A minibinder against an actinomycete ricin B lectin domain

A phenylalanine on a surface loop marks this site, which also takes in a tyrosine, a leucine, a short strand and several charged side chains. The target is a ricin B lectin domain-containing protein from Actinomycetes, and the binder was a 68-residue miniprotein.

Target sequence: MTIRRWAAAAAAILSVAVLTGSAQAAPTAAPVPSGPVVITNDAHTNYLVPDDTVGNAGTFLQVYYRQDHPFPRTFQFEQVNGRPGIFHWKSARTGNCADARAGEPGGSVYLAACTTNKSQWWILRSTDESPARWVLSPFLNEDVAVTGLFGDDNYAPLRELPNPNSPTTSQMWHFTRQ

Starting binder: MENLPKDMKVFIKKARAKDGDKKLWLYIILFEDKNGFKFKKSFTSEKKFKKAVKKLRKQGFKVKPLKN

The two are predicted to dock like this:
């Protein structure tokens, strides 16, 4: 009788905890860095950089193996006002915004003057690894991610992300604080 | 790619790439506007690439190979 009274009180508490626990996601994201970072690809360690290595508007992002110009290779993420989890992705040097247009598979990411256009909104997902790896998807198409290809054309296109829980290593990025 | 400016320059190239450990061919369309702003679209399917190029030619664009 006494065990059932405590069990009833514990069951009420557990019922609330179970309901809240079943709705609660596991601890998910590493915090997005608030300052400038260098971004490297998990597959080949090359740097994500603008095509002109400066970050002017009208250039596209690529991967490059050298680190001889760290300032032009830095980026920062600023939360879009009123949109938790949605970011502007900026060149730290020029302040230009990464733009995915419609986010089509195979499309490039390019730098543009910052606007309110949702083509400049980004969703960042972290992995459970330590240090965290990051997947960068356009807000307008969460089914693709920035992918660092290595080869004749050093290119970082948007490519299909068919399972957001299992990105390829080319779609995983390491952020190093500066 | 719909409603592109008529003065857009259009180039194509083929490139080798790796996506992680997987080797692949990329079929690339490079767009350049009159101000020099650039955008690329890549395909891993030659069929989809050829369809995209055919559509651009039907829209009146001169599609040129981009030399190395």
């Amino acid at each position: 009788m006494t065990i059932r009274r405590w069990a009833a009180a514990a069951a009420a508490i557990l019922s609330v905890a179970v309901l809240t626990g079943s709705a609660q996601a596991a601890p998910t994201a590493a915090p997005v860095p608030s300052g400038p970072v260098v971004i490297t690809n998990d597959a080949h360690t090359n740097y994500l950089v603008p095509d002109d290595t400066v970050g002017n508007a009208g250039t596209f992002l690529q991967v490059y193996y050298r680190q001889d110009h760290p300032f032009p290779r830095t980026f920062q993420f600023e939360q879009v006002n009123g949109r938790p989890g949605i970011f502007h992705w900026k060149s730290a040097r020029t302040g230009n915004c990464a733009d995915a247009r419609a986010g089509e598979p195979g499309g490039s990411v390019y730098l543009a003057a910052c606007t309110t256009n949702k083509s400049q909104w980004w969703i960042l997902r972290s992995t459970d690894e330590s240090p965290a790896r990051w997947v960068l998807s356009p807000f307008l198409n969460e089914d693709v991610a920035v992918t660092g290809l290595f080869g004749d054309d050093n290119y970082a296109p948007l490519r299909e992300l068919p399972n957001p829980n299992s990105p390829t290593t080319s779609q995983m990025w390491h952020f190093t604080r500066q | 790619m719909e409603n592109l400016p008529k003065d857009m320059k259009v180039f194509i190239k083929k490139a080798r790439a790796k996506d992680g450990d997987k080797k692949l061919w990329l079929y690339i369309i490079l767009f350049e506007d009159k101000n020099g702003f650039k955008f690329k679209k890549s395909f891993t399917s030659e069929k989809k690439f050829k369809k995209a190029v055919k559509k651009l030619r039907k829209q009146g664009f001169k599609v040129k190979p981009l030399k190395n």

All structures and binding outcomes here were computed, not measured. At the start, the binder's first strand made backbone hydrogen bonds with target Phe150 and Asp152, and its third with Gly58, Gly106 and Ser108. Each candidate was made from the best design so far, called the reference, and compared with it. Changed residues always belong to the binder, and the residues they touch to the target.

1. Lys13Asp and Phe37Arg replaced a lysine that formed a salt bridge with Asp153 and a ring that lay against Ala57 and Gly58. Under these changes, the predicted interface became weaker, and the binder could not be placed reliably. An aspartate facing Asp153 would probably be repelled, though the lost ring may also have mattered.

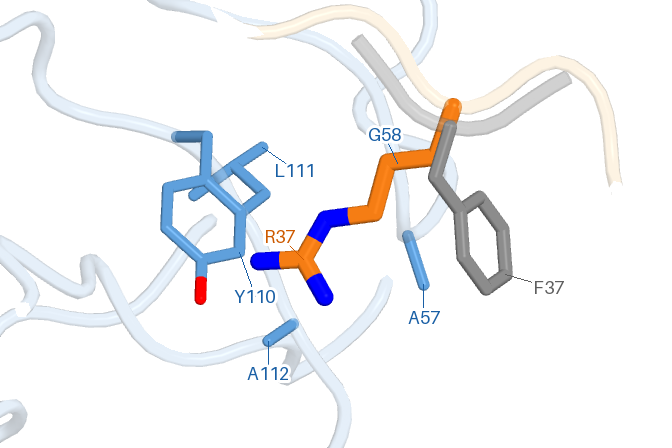
Phe37Arg overlaid on the reference pose near target Ala57, Gly58 and Tyr110, with the old side chain gray, the new one orange and target residues blue. In every panel, a dashed line is a polar contact in that particular model; only those that persist from model to model count as bonds in the text.

2. Lys13Gln neutralized the partner of Asp153, while Lys38Met changed a residue that rested on Phe60 and hydrogen-bonded to Gly58 through its backbone. Once these were introduced, the design became a weaker binder in the prediction, with no dependable pose. Removing two positive charges may have been costly on a surface with several acids.

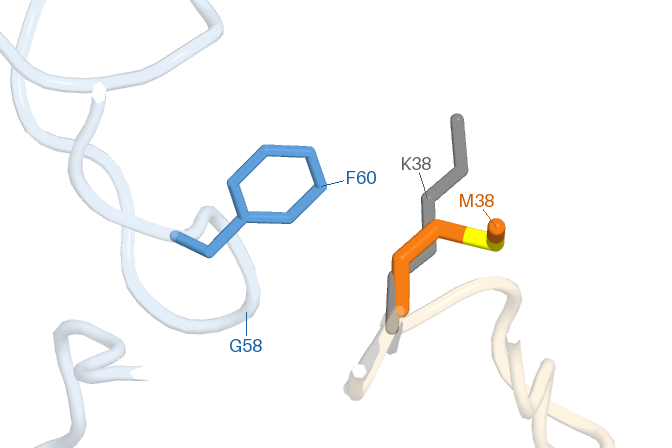
Lys38Met overlaid on the reference pose beside target Gly58 and Phe60.

3. Ala17Arg enlarged a small residue touching Leu149, and Phe37Ile replaced the ring against Ala57 and Gly58. After these changes, the predicted affinity was lower, and the binding mode was uncertain. Arginine may have been too large for a position so close to the target, but its effect could not be separated from the isoleucine's.

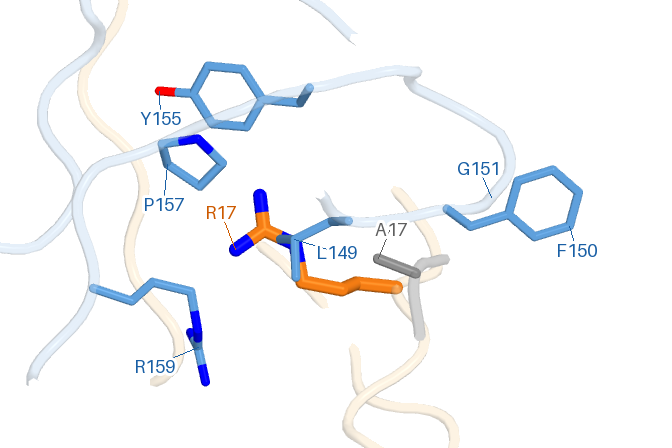
Ala17Arg overlaid on the reference pose near target Leu149, Tyr155 and Arg159.

4. Lys38Ile, on its own, changed the lysine that met Gly58 and Phe60. Against the target, this variant was predicted to perform better, and it became the reference. Yet the isoleucine only grazed those residues, and binder Arg16 lost its salt bridge with Asp152. Isoleucine suits a strand, but the contacts did not explain the gain.

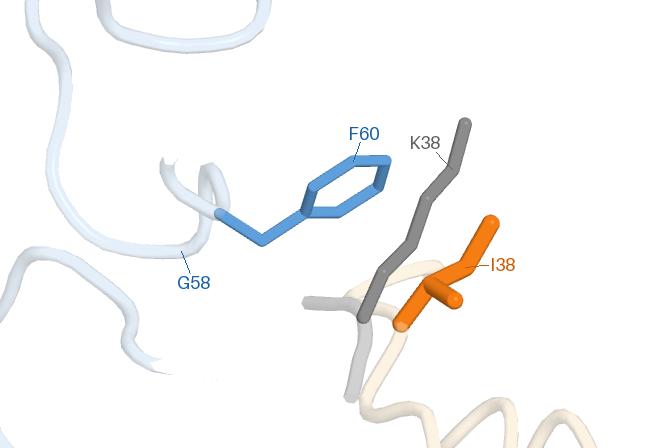
Lys38Ile beside target Gly58 and Phe60.

5. Lys13Leu, Arg16Leu and Ala17Ile made the first strand more hydrophobic. The lysine had paired with Asp153, the arginine's backbone had bonded to Asp152, and the alanine had touched Leu149. Set against the reference, the variant was predicted to bind far more weakly, and no convincing complex emerged. Greasy side chains were probably poor neighbors for two aspartates, and isoleucine may have crowded Leu149.

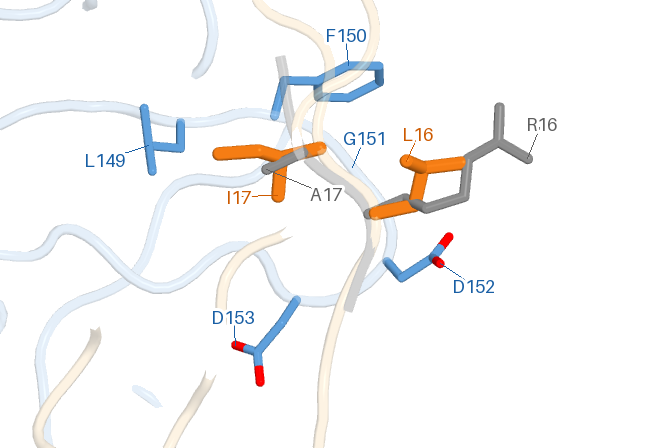
Ala17Ile and Arg16Leu overlaid on the reference pose near target Leu149, Asp152 and Asp153.

6. Leu24Phe, Lys40Phe and Thr44Glu came together. Leu24 and Thr44 had only brushed Arg159, whereas Lys40 had lain against Phe60 and Tyr155, bonded to Ser108 through its backbone and paired with Asp153. Under these changes, the modelled interface became far stronger, and all three were carried forward. Phe40 kept the Ser108 bonds and sat among Phe60, Gly107, Ser108, Tyr155 and Pro157, while Phe24 reached Leu149 and Glu44 formed a salt bridge with Arg159. Binder Ile38 also settled against Gly58 and Phe60. A ring plausibly filled the aromatic hollow better than lysine, and an acid suited the arginine, but no single change could be given the credit.

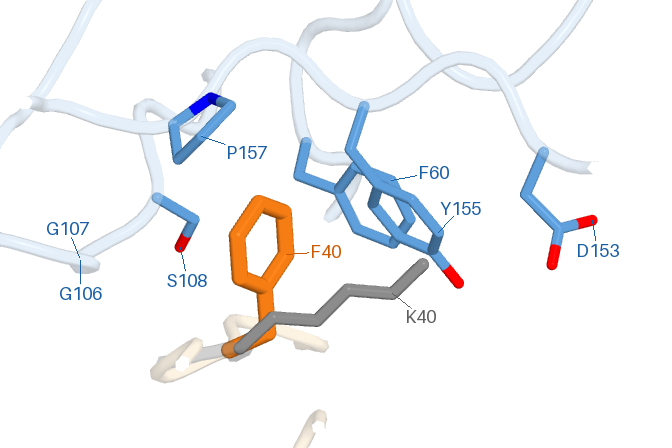
Lys40Phe among target Phe60, Ser108, Tyr155 and Pro157.

7. Leu26Asn replaced a leucine touching Leu149 and Tyr155, and Ile38Lys restored the original residue beside Gly58 and Phe60. Once both were introduced, the design became a tighter binder by prediction and took over as the reference. Asn26 hydrogen-bonded to Asp153, which lost its salt bridge with binder Lys13. Lys38 kept the Gly58 and Phe60 contacts and added a salt bridge with Asp51. Either new polar interaction could have helped. Since lysine had earlier lost to isoleucine here, the preference may have depended on the surrounding residues.

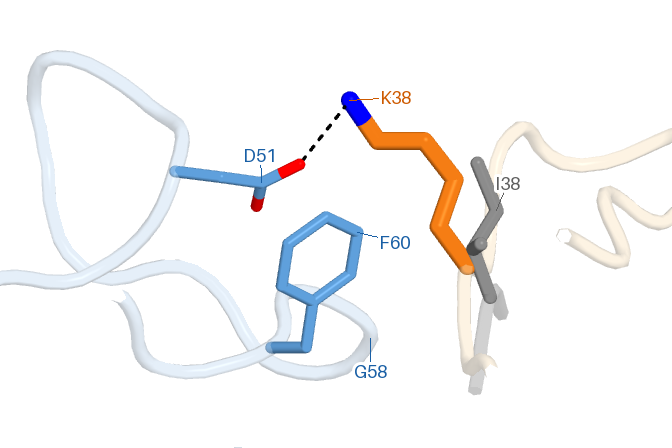
Ile38Lys with target Asp51, Gly58 and Phe60.

8. Arg16Asn changed a residue whose backbone bonded to Asp152. With it came Phe24Trp, at the contact with Leu149 and Arg159, and Leu30Trp, at the contact with Phe60. After these changes, the computed affinity was far lower, and the binder had no well-defined position. Two indoles may have been too bulky, and a positive charge near Asp152 was also gone.

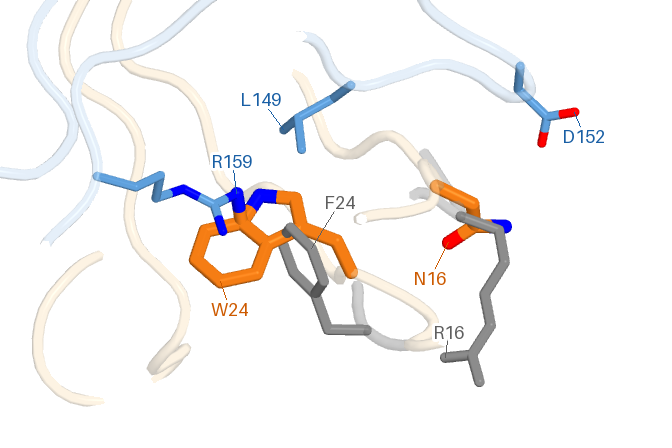
Arg16Asn and Phe24Trp near target Leu149, Asp152 and Arg159.

9. Asn26Thr changed the hydrogen-bond partner of Asp153, Phe37Tyr the ring against Gly58, and Phe40Ile the ring among Phe60, Ser108, Tyr155 and Pro157. This variant was predicted to perform far worse than the reference. Thr26 lost Asp153 and merely skimmed Leu149, while Tyr37 lay against Ala57 and Gly58. Ile40 retained the backbone bonds, Phe60 and Tyr155, but no longer reached Pro157. The lost hydrogen bond and a less well filled hollow were the likelier causes.

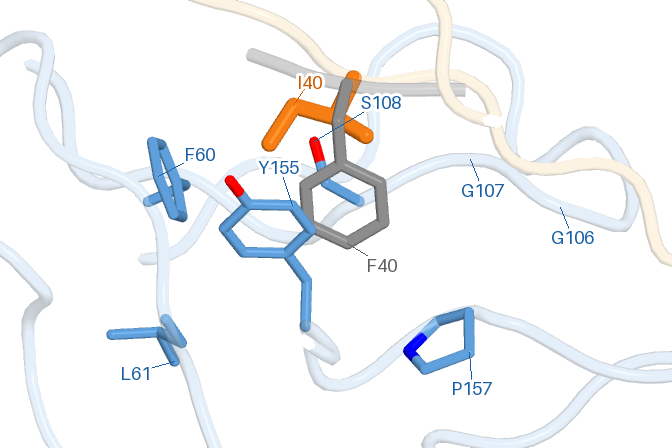
Phe40Ile among target Phe60, Ser108, Tyr155 and Pro157.

10. Lys13Leu replaced a lysine that by now only grazed Tyr155. It was combined with Phe37Tyr, next to Gly58, and Phe40Leu, in the aromatic hollow. Relative to the reference, predicted binding was far weaker, with no trustworthy pose. Losing the ring at 40 was a plausible cause. Lys13 no longer had a salt bridge to lose, so any contribution from it may have come through general charge attraction.

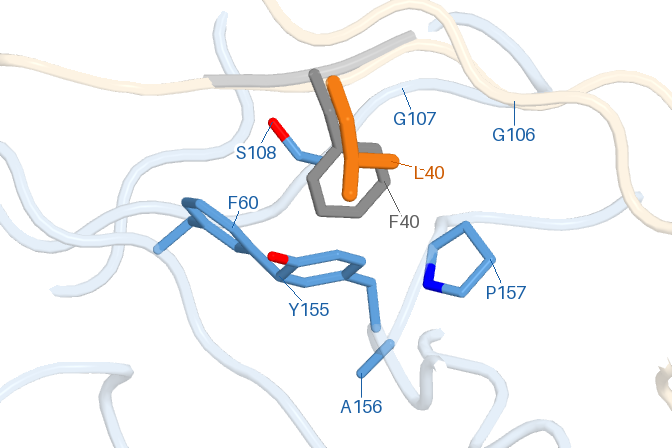
Phe40Leu near target Phe60, Tyr155 and Pro157.

11. Phe11Tyr added a hydroxyl to a first-strand residue that had no persistent contact with the target. Under this change, the predicted interface became neither stronger nor weaker, and the reference stayed. The tyrosine made no steady contact either, so the hydroxyl presumably had nothing on the target to engage.

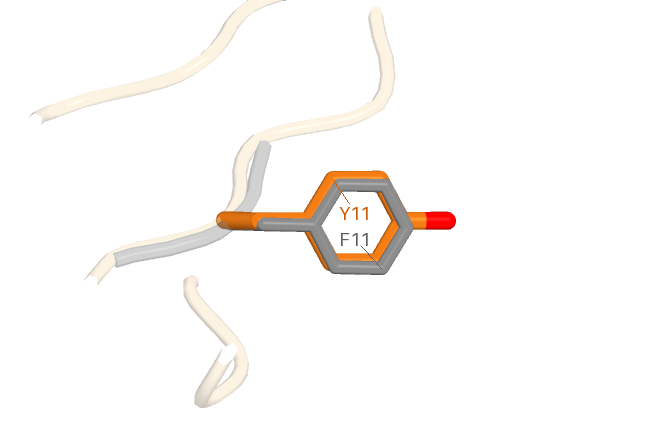
Phe11Tyr, with no target residue close enough to be drawn.

12. Ala17Asp changed the alanine against Leu149 and Asp153, and Phe40Gln changed the ring in the hollow. Asp19Ala removed an acid that touched Thr147, paired with Arg159 and hydrogen-bonded to Thr168. Once these were introduced, the design became a far weaker binder in the model and could not be positioned with confidence. Each was a plausible liability: an acid beside Asp153, an amide among aromatic rings, and a lost salt bridge.

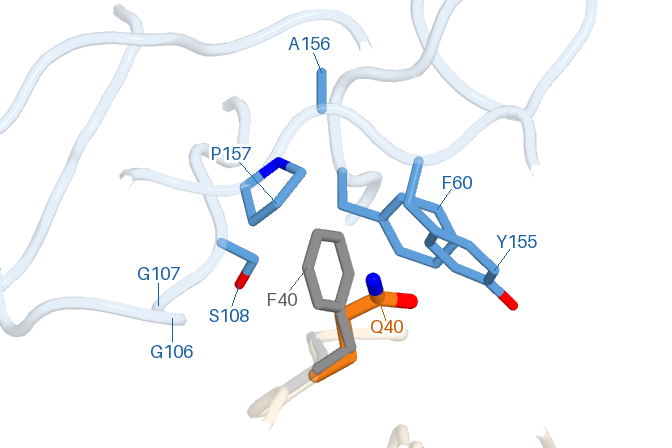
Phe40Gln overlaid on the reference pose among target Phe60, Tyr155 and Pro157.

13. Asn26Leu and Glu44Thr returned the partners of Asp153 and Arg159 to their starting identities, and Phe40Leu made the residue in the hollow aliphatic. After these changes, the expected affinity was far lower. Leu26 touched Leu149 instead of Asp153, and Thr44 scarcely reached Arg159. Leu40 kept Phe60, Ser108 and Tyr155 but, like isoleucine, missed Pro157. New salt bridges, from binder Glu2 to Arg101 and binder Lys13 to Asp153, apparently did not make up for these losses.

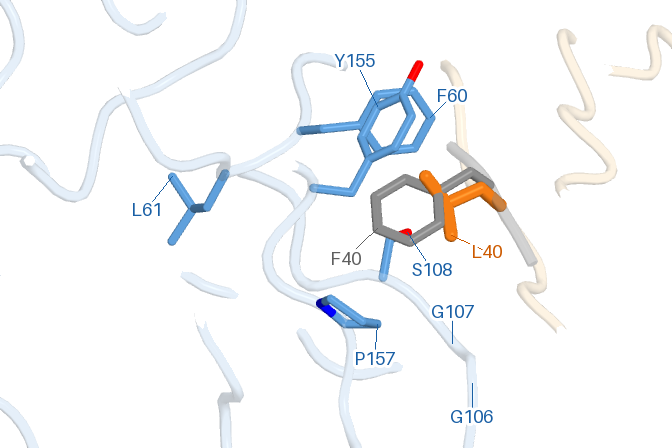
Phe40Leu among target Phe60, Ser108, Tyr155 and Pro157.

14. Arg16Leu changed the residue at Asp152, Asp19Tyr the acid held by Arg159 and Thr168, and Leu30Glu the leucine against Phe60. Against the target, this variant was predicted to perform far worse, and its placement was unreliable. Tyrosine could not have replaced the salt bridge, and glutamate probably suited the Phe60 ring poorly, though the three effects were not separable.

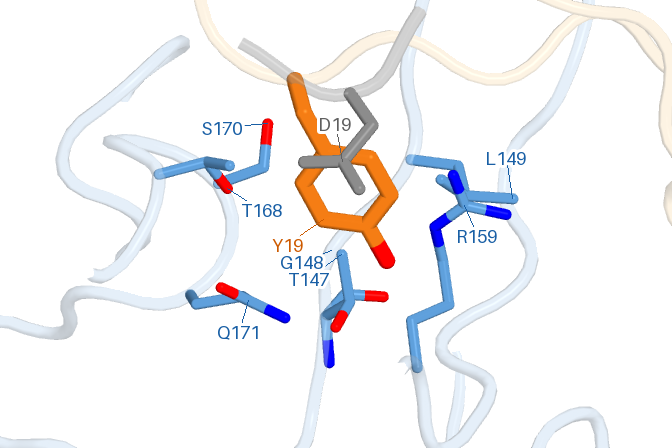
Asp19Tyr overlaid on the reference pose near target Thr147, Arg159 and Thr168.

15. Asn26Lys, Leu30Phe and Lys38Arg lengthened or enlarged three side chains. The asparagine had bonded to Asp153, the leucine had touched Phe60, and the lysine had met Asp51, Gly58 and Phe60. Compared with the reference, the variant was predicted to bind far more weakly. Lys26 did form a salt bridge with Asp153, and Phe30 reached both Phe60 and Tyr155. However, Arg38 lost Asp51 and the Gly58 backbone bond, binder Ala15 lost Asp153, and binder Ala17 lost both Leu149 and Asp153. The larger residues may have pushed the strands out of their close fit.

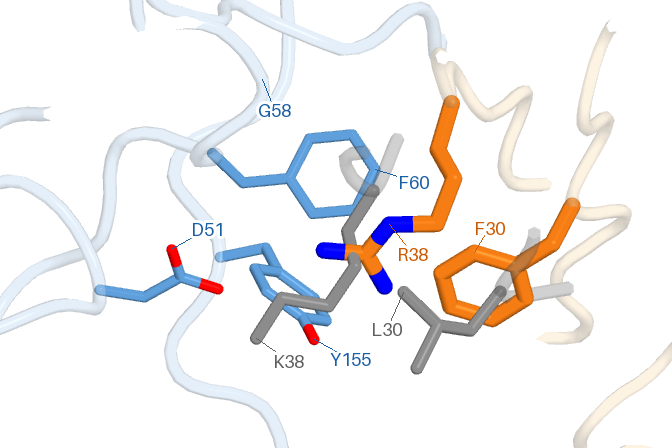
Lys38Arg and Leu30Phe near target Asp51, Gly58, Phe60 and Tyr155.

16. Lys22Trp replaced a lysine whose positive charge lay close to that of Arg159. Under this change, the computed interface became neither stronger nor weaker, so it was not kept. The tryptophan made only glancing contact with Arg159, which suggested that the repulsion had been minor and the ring added little.

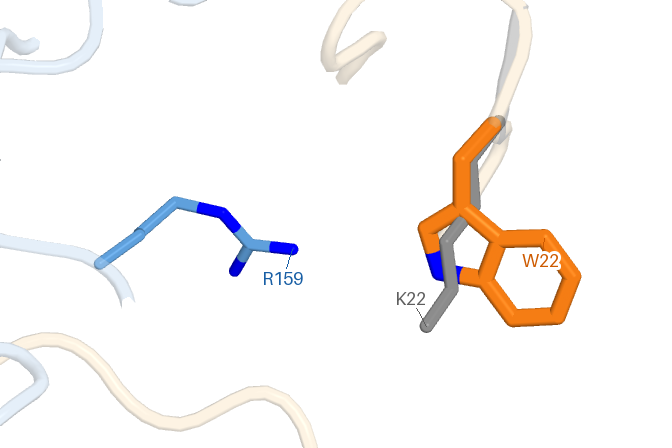
Lys22Trp beside target Arg159.

The best design overall was candidate 7, which differed from the start by Leu24Phe, Leu26Asn, Lys40Phe and Thr44Glu. Its interface was modelled with confidence, and it was predicted to bind far better than the starting design.

Final binder: MENLPKDMKVFIKKARAKDGDKKFWNYIILFEDKNGFKFFKSFESEKKFKKAVKKLRKQGFKVKPLKN

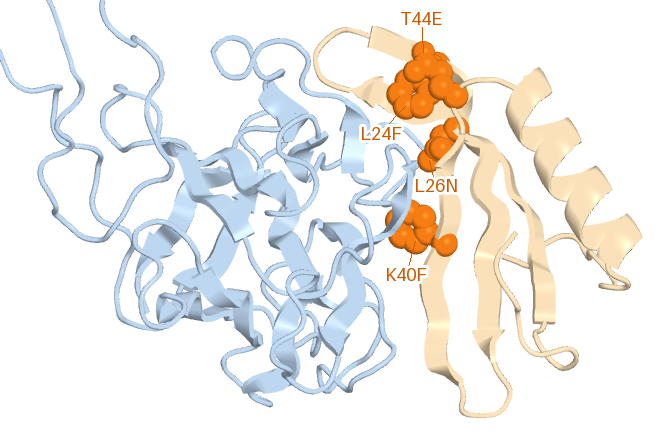
The final complex, with the target pale blue, the binder pale orange and the side chains that differ from the start as orange spheres.

The predictions favored a binder whose strands hydrogen-bonded to target Phe150 and Asp152 on one side and Gly58, Gly106 and Ser108 on the other. Between them, they favored phenylalanine at binder position 40, spanning target Phe60, Tyr155 and Pro157. Every candidate that gave it up fared far worse, although always alongside other changes. Moderate hydrophobic residues completed this surface, with binder Phe24 at Leu149, Leu30 at Phe60 and Phe37 at Gly58.

Around that core, the favored pattern was acids at binder positions 19 and 44 for target Arg159, asparagine at 26 for Asp153, and lysines at 38 and 41 for Asp51 and Glu104, although position 38 also accepted isoleucine. Positions 11 and 22 offered no gain with the changes tried. Judging from combined changes, the predictions argued against enlarging Ala17 or Leu30, removing the positive charges at 13 and 16, or placing acids next to the target's aspartates.